A binding site crowded with arginines poses an awkward chemical problem. Their charged tips need water or polar partners, while the nonpolar side chains lying among them are better off covered. Such a site is found on the addiction module toxin RelE from Sphingomonas, where an arginine-rich helix runs into a loop bearing aromatic rings. The binder here was an antibody Fv, altered one mutant at a time. All the structures and binding effects below came from computation rather than measurement.

Target sequence: MSRIDWTVPALEDLRAIDRWLHKNATPDVAVSIITRIRARARFLEDFPHGGRPHRDGLRILRVIGTSYLIRYRIVADAVQVLRVHHEREDWFVEP

Starting antibody: VH: QVQLQQSGAELVKPGASVKLSCKASGYNFEFDIMYWVKQRPGQGLEWIGEIIFYNGVTNFNEKFKSKATLTVDKSSSTAYMQLSSLTSEDSAVYYCTRIGAKSYWGQGTLVTVSA VL: DIQMTQSPASLSVSVGETVTITCRASENIGDELAWYQQKQGKSPQLLVYAADYLADGVPSRFSGSGSGTQYSLKINSLQSEDFGSYYCQHFYDYPFTFGGGTKLEIK

The predicted pose of the binder on its target:
Amino acid sequence: MSRIDWTVPALEDLRAIDRWLHKNATPDVAVSIITRIRARARFLEDFPHGGRPHRDGLRILRVIGTSYLIRYRIVADAVQVLRVHHEREDWFVEP
Amino acid sequence: QVQLQQSGAELVKPGASVKLSCKASGYNFEFDIMYWVKQRPGQGLEWIGEIIFYNGVTNFNEKFKSKATLTVDKSSSTAYMQLSSLTSEDSAVYYCTRIGAKSYWGQGTLVTVSA
Amino acid sequence: DIQMTQSPASLSVSVGETVTITCRASENIGDELAWYQQKQGKSPQLLVYAADYLADGVPSRFSGSGSGTQYSLKINSLQSEDFGSYYCQHFYDYPFTFGGGTKLEIK
Repeated sequence: MSRIDWTVPALEDLRAIDRWLHKNATPDVAVSIITRIRARARFLEDFPHGGRPHRDGLRILRVIGTSYLIRYRIVADAVQVLRVHHEREDWFVEP
Repeated sequence: QVQLQQSGAELVKPGASVKLSCKASGYNFEFDIMYWVKQRPGQGLEWIGEIIFYNGVTNFNEKFKSKATLTVDKSSSTAYMQLSSLTSEDSAVYYCTRIGAKSYWGQGTLVTVSA
Repeated sequence: DIQMTQSPASLSVSVGETVTITCRASENIGDELAWYQQKQGKSPQLLVYAADYLADGVPSRFSGSGSGTQYSLKINSLQSEDFGSYYCQHFYDYPFTFGGGTKLEIK
């Protein structure tokens, strides 16, 4: 089982998504979406190769039931969650 | 260690309801998802649906949407499945499982519907 | 719903033989497919995820392959402990359906 490491940018993405959903939808929708994103990231504990390969050694995992995607990489014995993006947003914000 | 402990076998009459339990232990299940799977004797596996422990959000195989009700009790780390309006077609072993590596399946609960 | 067509439904084979079990999906599932082994009276256990990655502790005689709509599980040099039932399952979109299963019996 791989450890899941959330980067600071990825945690900030979650906070931004949560704020946006509270403002533009309902609290129940916000909780549901954030919960699905976090649960989907935990899927990578057991299935680190579950996302599709992407450029620069990165991987992208669909958050099923939402319009969000998780960008991550596998580093030694951990999965690093790098960003969380809406599917219509620019995928590659340079580190 | 991760364990999924399911409730014991059920013998029930047609038309009744039954509530099965699946107690999770050995890690933090707060943001985890519990799946439920049906297996009739000598037959294959059917995905029933899922529930998220944190907020009780579910997704179902449409075939089971009117048959099964999924709930969770976060304080006891227990997921429940209630099966309603039982018929002989509901006689099966029911598994709870976490999306994950091997050993994350419950032992199964046999439900027998008998007139 | 995505339908998973698994074949063959059963096989009689001898220890030491090589077998291949297939699953066809009714639409592209993006390699989001797992294989399970179930021995009689036991819960299923994961063998392969993401089409071709072995789960931890699974012997290297097992391998998964395929893409798009066509997927296979291969067992090289069967051992006596490999007899049982095998299932595929996709995780591409709800509902996460299983194949019909393959019963692997000793000849």

Numbering runs sequentially along each chain, without an antibody numbering scheme. Antibody residues are marked VH or VL, and unmarked residues belong to RelE. The starting model placed VH mostly along the helix from Thr35 to Asp46, and VL mostly against Phe47, His49, Arg62 and Ile64. This design was the first to serve as the current lead, the basis and point of comparison for each mutant.

## VH Gly100 to Ser

Neither the current lead nor the mutant with VH Gly100 to Ser was predicted to be the better binder. The glycine, in CDR-H3, had only grazed Asp46 and Phe47, whereas serine rested against Asp46. There was evidently room for a small side chain, but filling it brought no clear benefit, and the glycine stayed.

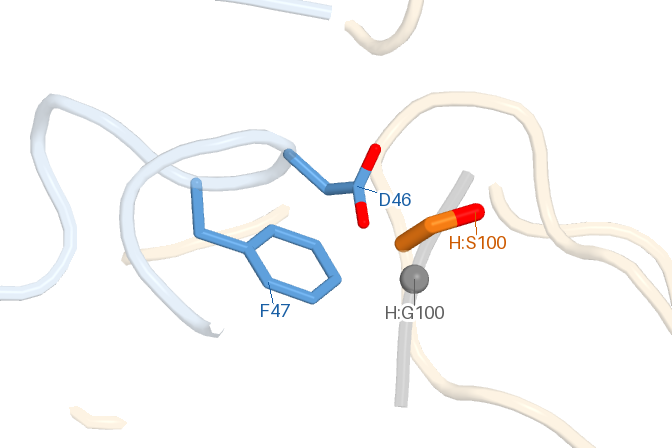
VH Gly100 to Ser near Asp46 and Phe47, with the old residue in gray, the new one in orange and the target's residues in blue. Only one of the repeated predictions is pictured each time, with dashes for its possible hydrogen bonds; the discussion ignores those that don't recur across predictions.

## VH Tyr27 to Phe and VL Tyr92 to Phe

Changing VH Tyr27 to Phe and VL Tyr92 to Phe was predicted to destabilize the complex. Each substitution removed just a hydroxyl. VH Tyr27, in CDR-H1, had no persistent contact with RelE, while VL Tyr92, in CDR-L3, lay against Arg62 and made a backbone hydrogen bond to it. Phenylalanine could in principle preserve both interactions, so they do not readily explain the loss. The mutant gave no reliable model of the complex and was dropped.

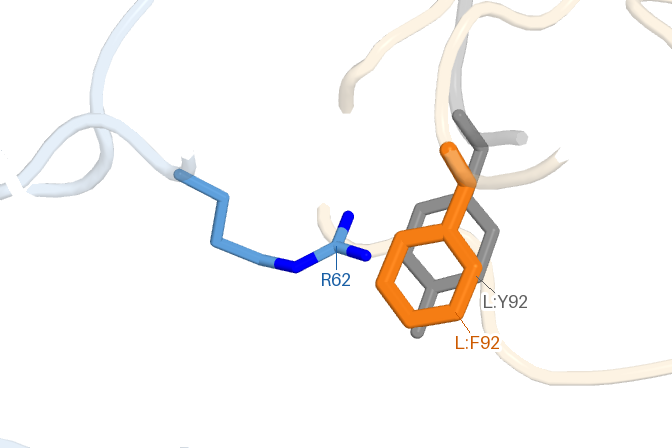
VL Tyr92 to Phe, shown with the target's Arg62.

## VH Ile52 to Phe and VH Thr58 to Leu

For predicted binding, VH Ile52 to Phe with VH Thr58 to Leu was very harmful. Both positions are in CDR-H2, where the isoleucine had fitted against Thr35 and Arg36 and the threonine had just reached Arg36. Larger side chains may have crowded the helix, but the mutant could not be placed with confidence, and either substitution might have been responsible. Neither was kept.

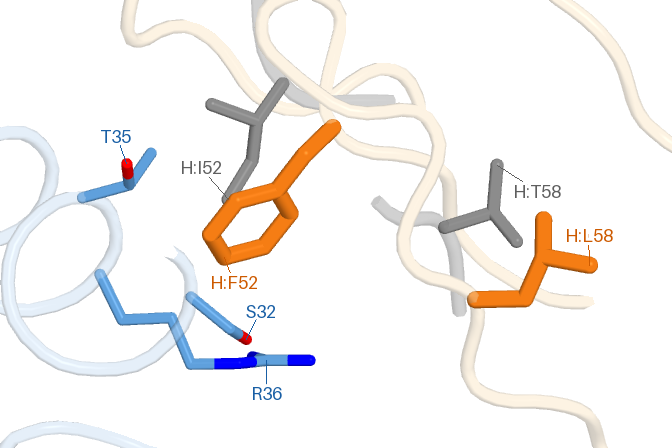
VH Ile52 to Phe and VH Thr58 to Leu beside the target's Ser32, Thr35 and Arg36.

## VH Asn28 to Thr

The mutant carrying VH Asn28 to Thr was predicted to bind about as tightly as the current lead. This CDR-H1 position gave up a backbone hydrogen bond to Arg42 for a glancing contact. Elsewhere, VH Ile52 shifted from Arg36 to Ala39, VH Phe31 left Thr35, and VL Glu32 lost its salt bridge to Arg62. Either the changes balanced or they mattered little, and the asparagine remained.

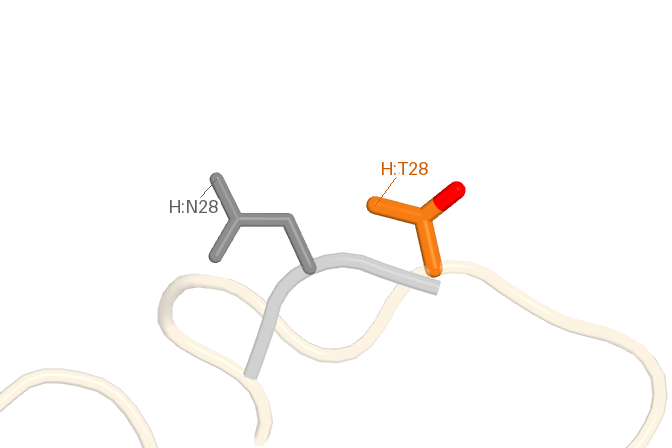
VH Asn28 to Thr, with no target residue close enough to be drawn.

## VH Asn28 to Gly and VL Tyr53 to Arg

Between the current lead and a mutant with VH Asn28 to Gly and VL Tyr53 to Arg, the predictions favored the lead by a wide margin. No trustworthy pose emerged. VL Tyr53, in CDR-L2, had leaned on His49, and arginine would trade that aromatic contact for positive charge near an already basic surface. That is a plausible cause, though glycine could also have loosened CDR-H1 near Arg42. The pair was discarded.

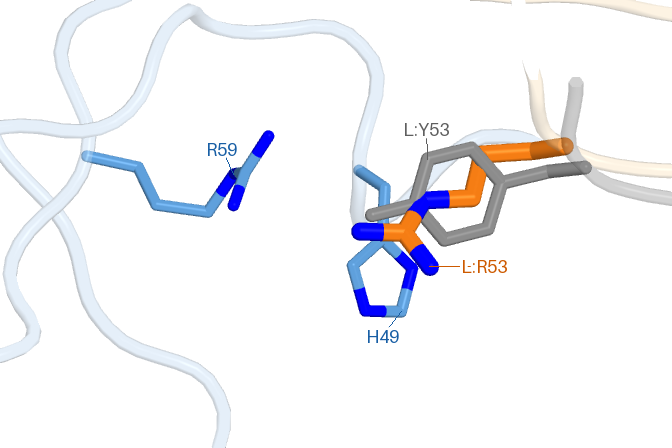
VL Tyr53 to Arg near the target's His49 and Arg59.

## VH Phe31 to Glu and VH Ala101 to Gly

Together, VH Phe31 to Glu and VH Ala101 to Gly left the computed stability of the complex about the same. The CDR-H1 phenylalanine had covered Thr35 and Arg38; glutamate kept the contact with Arg38 and added a salt bridge to it. In CDR-H3, the backbone hydrogen bond from VH Ala101 to Asp46 faded to a light touch. A gain may have canceled a loss, and the current lead stood.

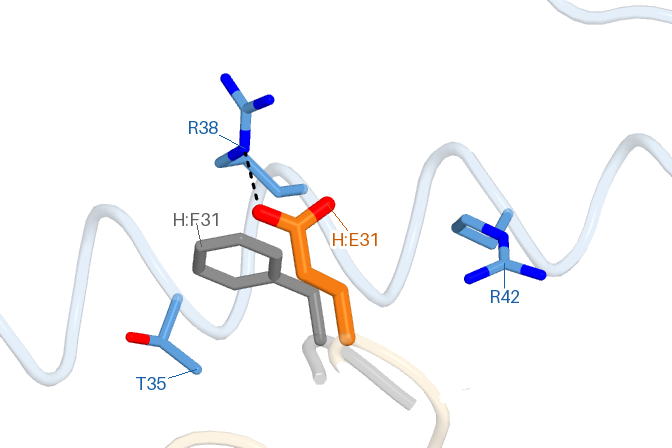
VH Phe31 to Glu among the target's Thr35, Arg38 and Arg42.

## VH Asp32 to Glu and VL Tyr92 to Thr

Substituting VH Asp32 to Glu and VL Tyr92 to Thr did major harm to predicted binding. The CDR-H1 aspartate had only brushed Arg42, and glutamate kept its charge. Threonine was the more drastic change, removing the ring that had lain against Arg62. This rejected mutant lacked a dependable pose. Both pairs that altered VL Tyr92 had fared badly, which hinted that the whole tyrosine mattered, although each included another substitution.

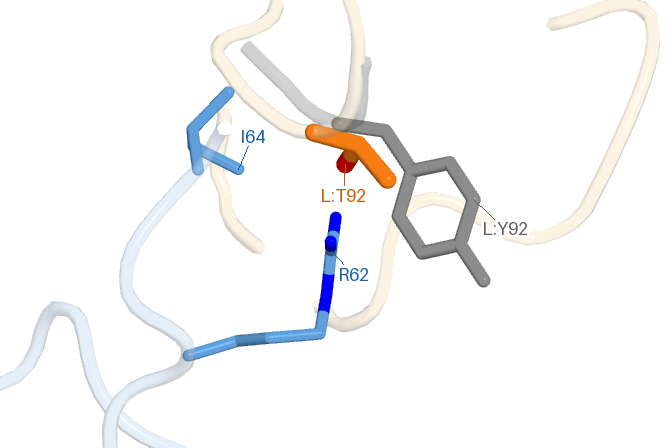
VL Tyr92 to Thr next to the target's Arg62 and Ile64.

## VH Lys102 to Ile

On its own, VH Lys102 to Ile was predicted to bind more tightly than the current lead, and it took over that role. Neither residue at this CDR-H3 position held a steady contact with RelE in this comparison, and nearby VH Ile99 actually lost its packing against Phe47. Direct contacts therefore did not explain the gain. Removing a positive charge near an arginine-rich target may have helped, as may a change in the loop's shape.

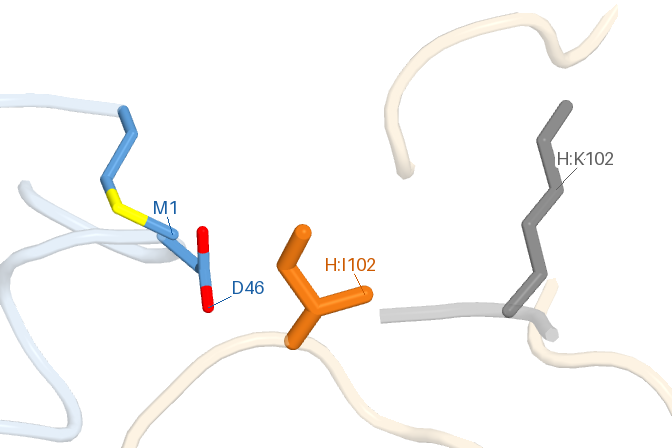
VH Lys102 to Ile near the target's Met1 and Asp46, with the old binder overlaid on the new pose.

## VL Ala50 to Lys and VL Tyr94 to Leu

Against a mutant with VL Ala50 to Lys and VL Tyr94 to Leu, the current lead was by far the better predicted binder. VL Tyr94, in CDR-L3, had hydrogen-bonded to Arg36 while covering Ile64 and Gly65, and leucine has no hydroxyl to serve the arginine. Lysine put a long, positive side chain where the CDR-L2 alanine had skimmed His49 and Gly50. Either could have hurt, but the modelled pose was too uncertain to say, and both were abandoned.

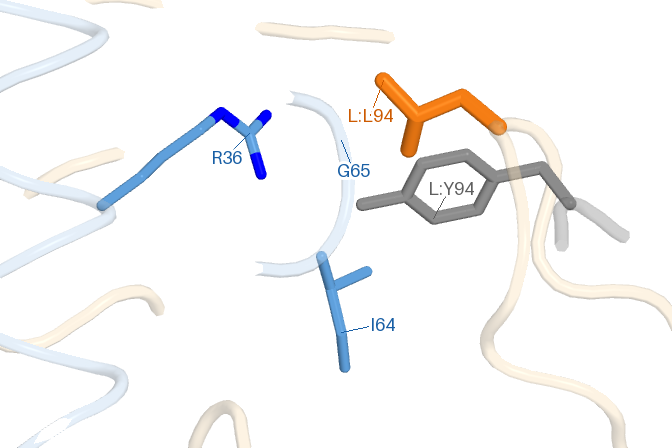
VL Tyr94 to Leu with the target's Arg36, Ile64 and Gly65.

## VH Phe31 to Glu and VH Gly100 to Ser

Combining VH Phe31 to Glu with VH Gly100 to Ser stabilized the modelled complex, and this mutant became the current lead. Where phenylalanine had rested on Thr35, glutamate formed salt bridges with Arg38 and Arg42, plus a backbone hydrogen bond to Arg42. Serine settled against Arg42 too, where glycine had only grazed Phe43. CDR-H2 also shifted, bringing VH Ile52 onto Ser32 and VH Asn55 onto Val31, while VH Asn28 lost its bond to Arg42.

Both substitutions had appeared earlier in mutants that made no difference. They may have cooperated around Arg42, or depended on the newly adopted VH Ile102, so neither could be credited alone.

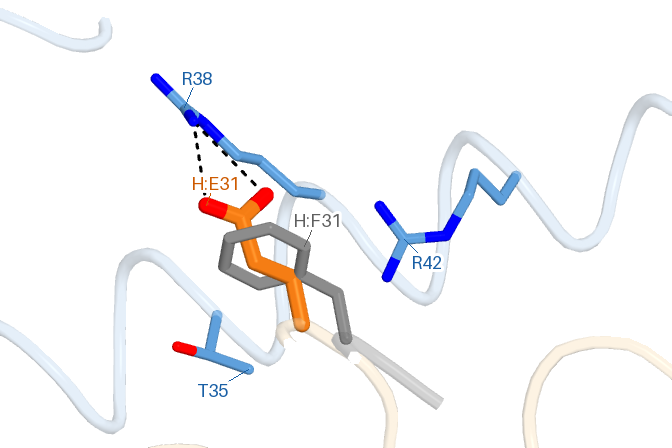
VH Phe31 to Glu facing the target's Thr35, Arg38 and Arg42.

## VH Tyr54 to Ala

For predicted binding, VH Tyr54 to Ala was beneficial, and it was carried forward. The CDR-H2 tyrosine had by now come to rest on Val31, and alanine made only faint contact with Val31 and Thr35. Lost packing does not itself explain an improvement. One possibility is that the bulky ring had kept the rest of the loop from sitting comfortably against the helix.

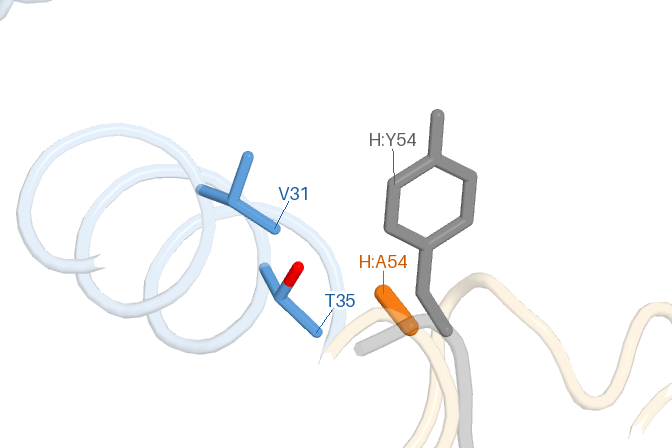
VH Tyr54 to Ala opposite the target's Val31 and Thr35.

## VH Ile99 to Asp and VL Phe96 to Leu

The mutant with VH Ile99 to Asp and VL Phe96 to Leu was expected to bind more tightly than the current lead, and replaced it. In CDR-H3, isoleucine had been only loosely touching Ala39 and Phe43; aspartate did likewise and also approached Arg40, without forming a salt bridge. In CDR-L3, leucine withdrew from the close contact that phenylalanine had made with Ile64. VL Glu32 also lost its salt bridge to Arg40. Extra negative charge might have suited this basic surface, but the contacts gave no clear explanation and neither substitution was tested alone.

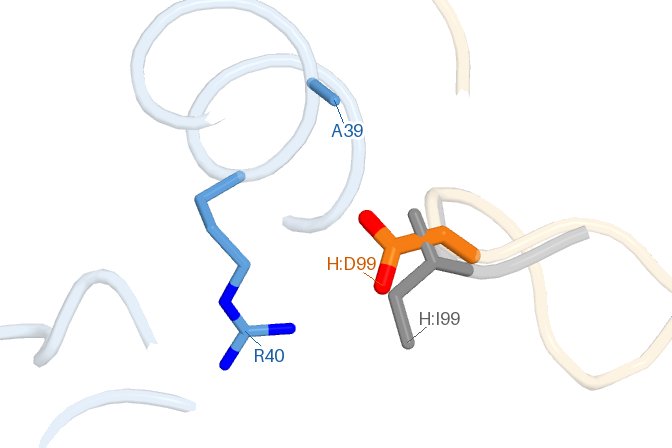
VH Ile99 to Asp near the target's Ala39 and Arg40.

## VH Asn28 to Thr and VH Val57 to Asp

The predictions did not separate the current lead from a mutant with VH Asn28 to Thr and VH Val57 to Asp. Threonine lost what little contact remained with Arg42. In CDR-H2, aspartate turned valine's marginal contact with Ser32 into a hydrogen bond, and VH Ile52 regained Arg36. The new bond may only have repaid the cost of taking water from a carboxylate. Neither substitution was adopted.

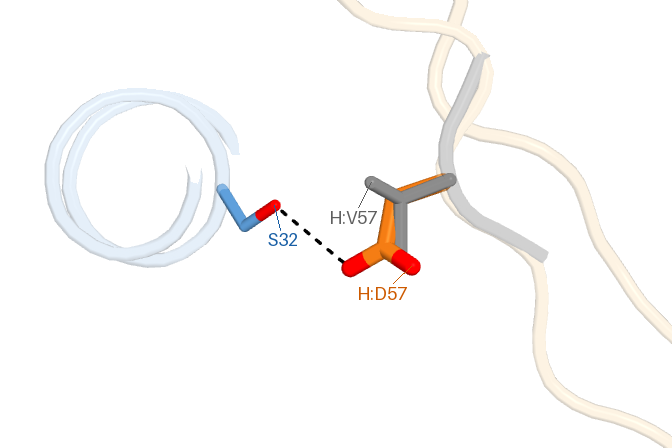
VH Val57 to Asp beside the target's Ser32.

## VL Ala51 to Gly

VL Ala51 to Gly left the predicted stability of the complex essentially unchanged. This CDR-L2 position had no lasting contact with RelE as either residue, so removing its methyl group presumably had little to disturb. The alanine was retained.

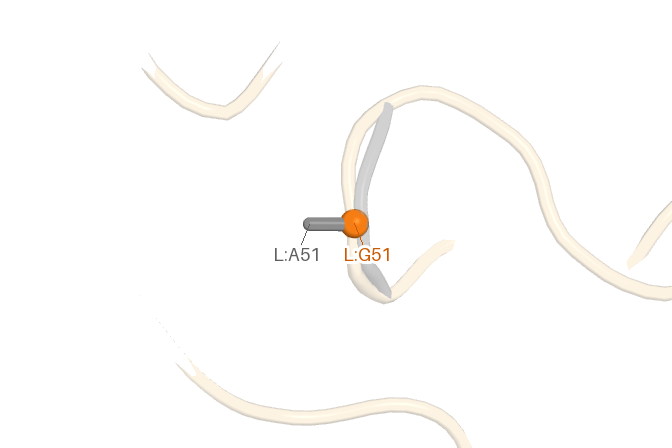
VL Ala51 to Gly, with no target residue near enough to appear.

## VH Ser103 to Gly and VL Ala51 to Gly

Pairing VH Ser103 to Gly with VL Ala51 to Gly was inconsequential for computed binding. The CDR-H3 position merely skimmed Phe47 before and after, and the VL position again stayed clear of RelE. The salt bridge between VL Glu32 and Arg40 returned without evident benefit, and the current lead was kept.

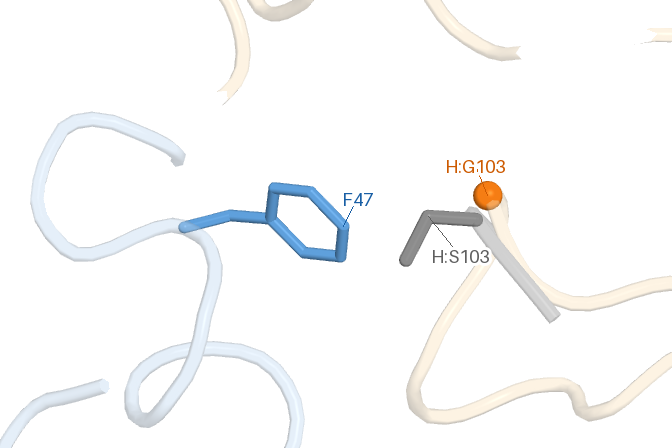
VH Ser103 to Gly near the target's Phe47.

## VH Asn28 to Val and VL Ala50 to Pro

With VH Asn28 to Val and VL Ala50 to Pro, the antibody was predicted to bind far less tightly than the current lead, so the pair was dropped. Valine lost the slight contact with Arg42, much as the tolerated threonine had. Proline pressed onto His49 and Gly50, which alanine had only brushed. Its neighbor VL Tyr49 lost its packing on both, along with its hydrogen bond to the His49 backbone, and moved against Phe43. Proline displacing this framework tyrosine is the likelier explanation, though it was not tested separately.

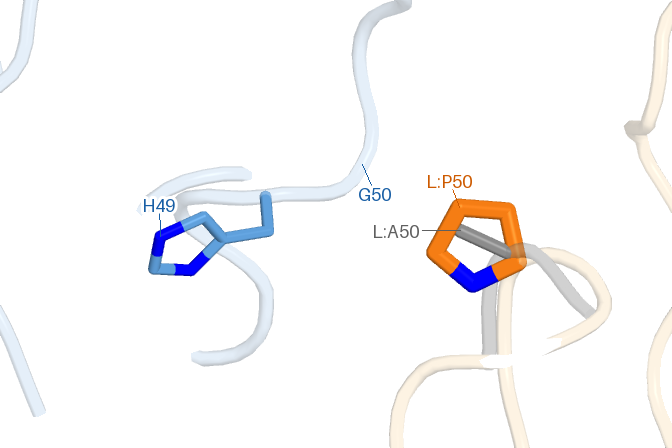
VL Ala50 to Pro against the target's His49 and Gly50.

## VL Gly30 to Glu

Neither the current lead nor the mutant with VL Gly30 to Glu had a clear predicted advantage. The CDR-L1 glycine had made no steady contact, and glutamate only just reached Arg52 and Arg62, while VL Glu32 again recovered its salt bridge to Arg40. A carboxylate at the rim probably remained too exposed to water to add much, and it was not kept.

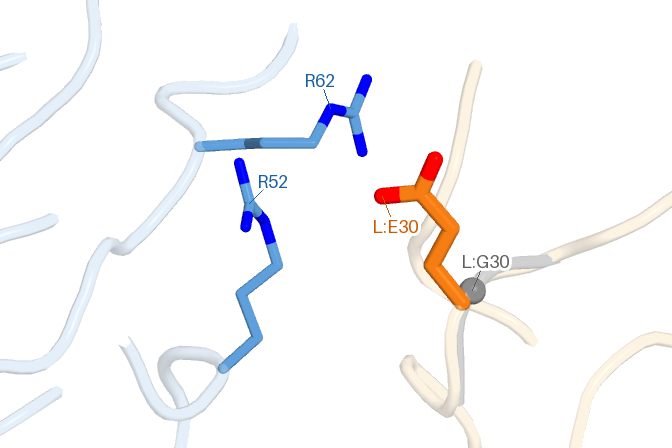
VL Gly30 to Glu near the target's Arg52 and Arg62.

## What RelE asks of a binder

The best design overall carried VH Phe31 to Glu, VH Tyr54 to Ala, VH Ile99 to Asp, VH Gly100 to Ser, VH Lys102 to Ile and VL Phe96 to Leu. It was predicted to bind far better than the starting antibody, with a confidently modelled interface.

Final antibody: VH: QVQLQQSGAELVKPGASVKLSCKASGYNFEEDIMYWVKQRPGQGLEWIGEIIFANGVTNFNEKFKSKATLTVDKSSSTAYMQLSSLTSEDSAVYYCTRDSAISYWGQGTLVTVSA VL: DIQMTQSPASLSVSVGETVTITCRASENIGDELAWYQQKQGKSPQLLVYAADYLADGVPSRFSGSGSGTQYSLKINSLQSEDFGSYYCQHFYDYPLTFGGGTKLEIK

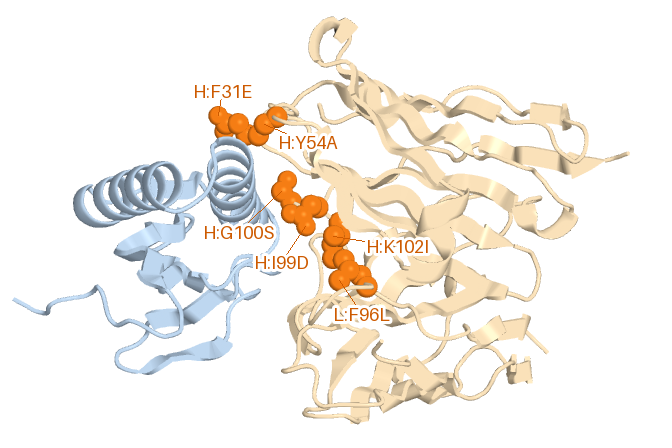
The whole final complex, with RelE in pale blue, the antibody in pale orange and the side chains that differ from the start as orange spheres.

The predictions favored carboxylates placed to meet the arginines directly: VH Glu31 at Arg38 and Arg42, VH Glu50 at Arg36, and VL Glu32 at Arg62. Acids added at the margins, near Ser32 or Arg52, brought no clear gain. Along the helix, they favored modest side chains, with VH Ile33 on Arg36, VH Ile52 on Ser32 and Thr35, and VH Ser100 on Ala39 and Arg42. Alanine at VH position 54 sat beside VH Asn55, which hydrogen-bonded to Ser32 and the Asp28 backbone.

The aromatic patch was best served by nonpolar cover. In the final model VH Ile102 did reach Phe43 and Phe47, and VL Leu46 and VL Tyr49 also met Phe47. Tyrosines suited places that mixed packing with polar chemistry: VL Tyr49 and VL Tyr53 at His49, VL Tyr92 at Arg62, and VL Tyr94 between Arg36 and Ile64.

The warnings all came from paired substitutions and are correspondingly less certain. The predictions argued against replacing VL Tyr53, VL Tyr92 or VL Tyr94, enlarging VH Ile52 and VH Thr58, putting proline beside VL Tyr49, or bringing new positive charge toward the His49 loop.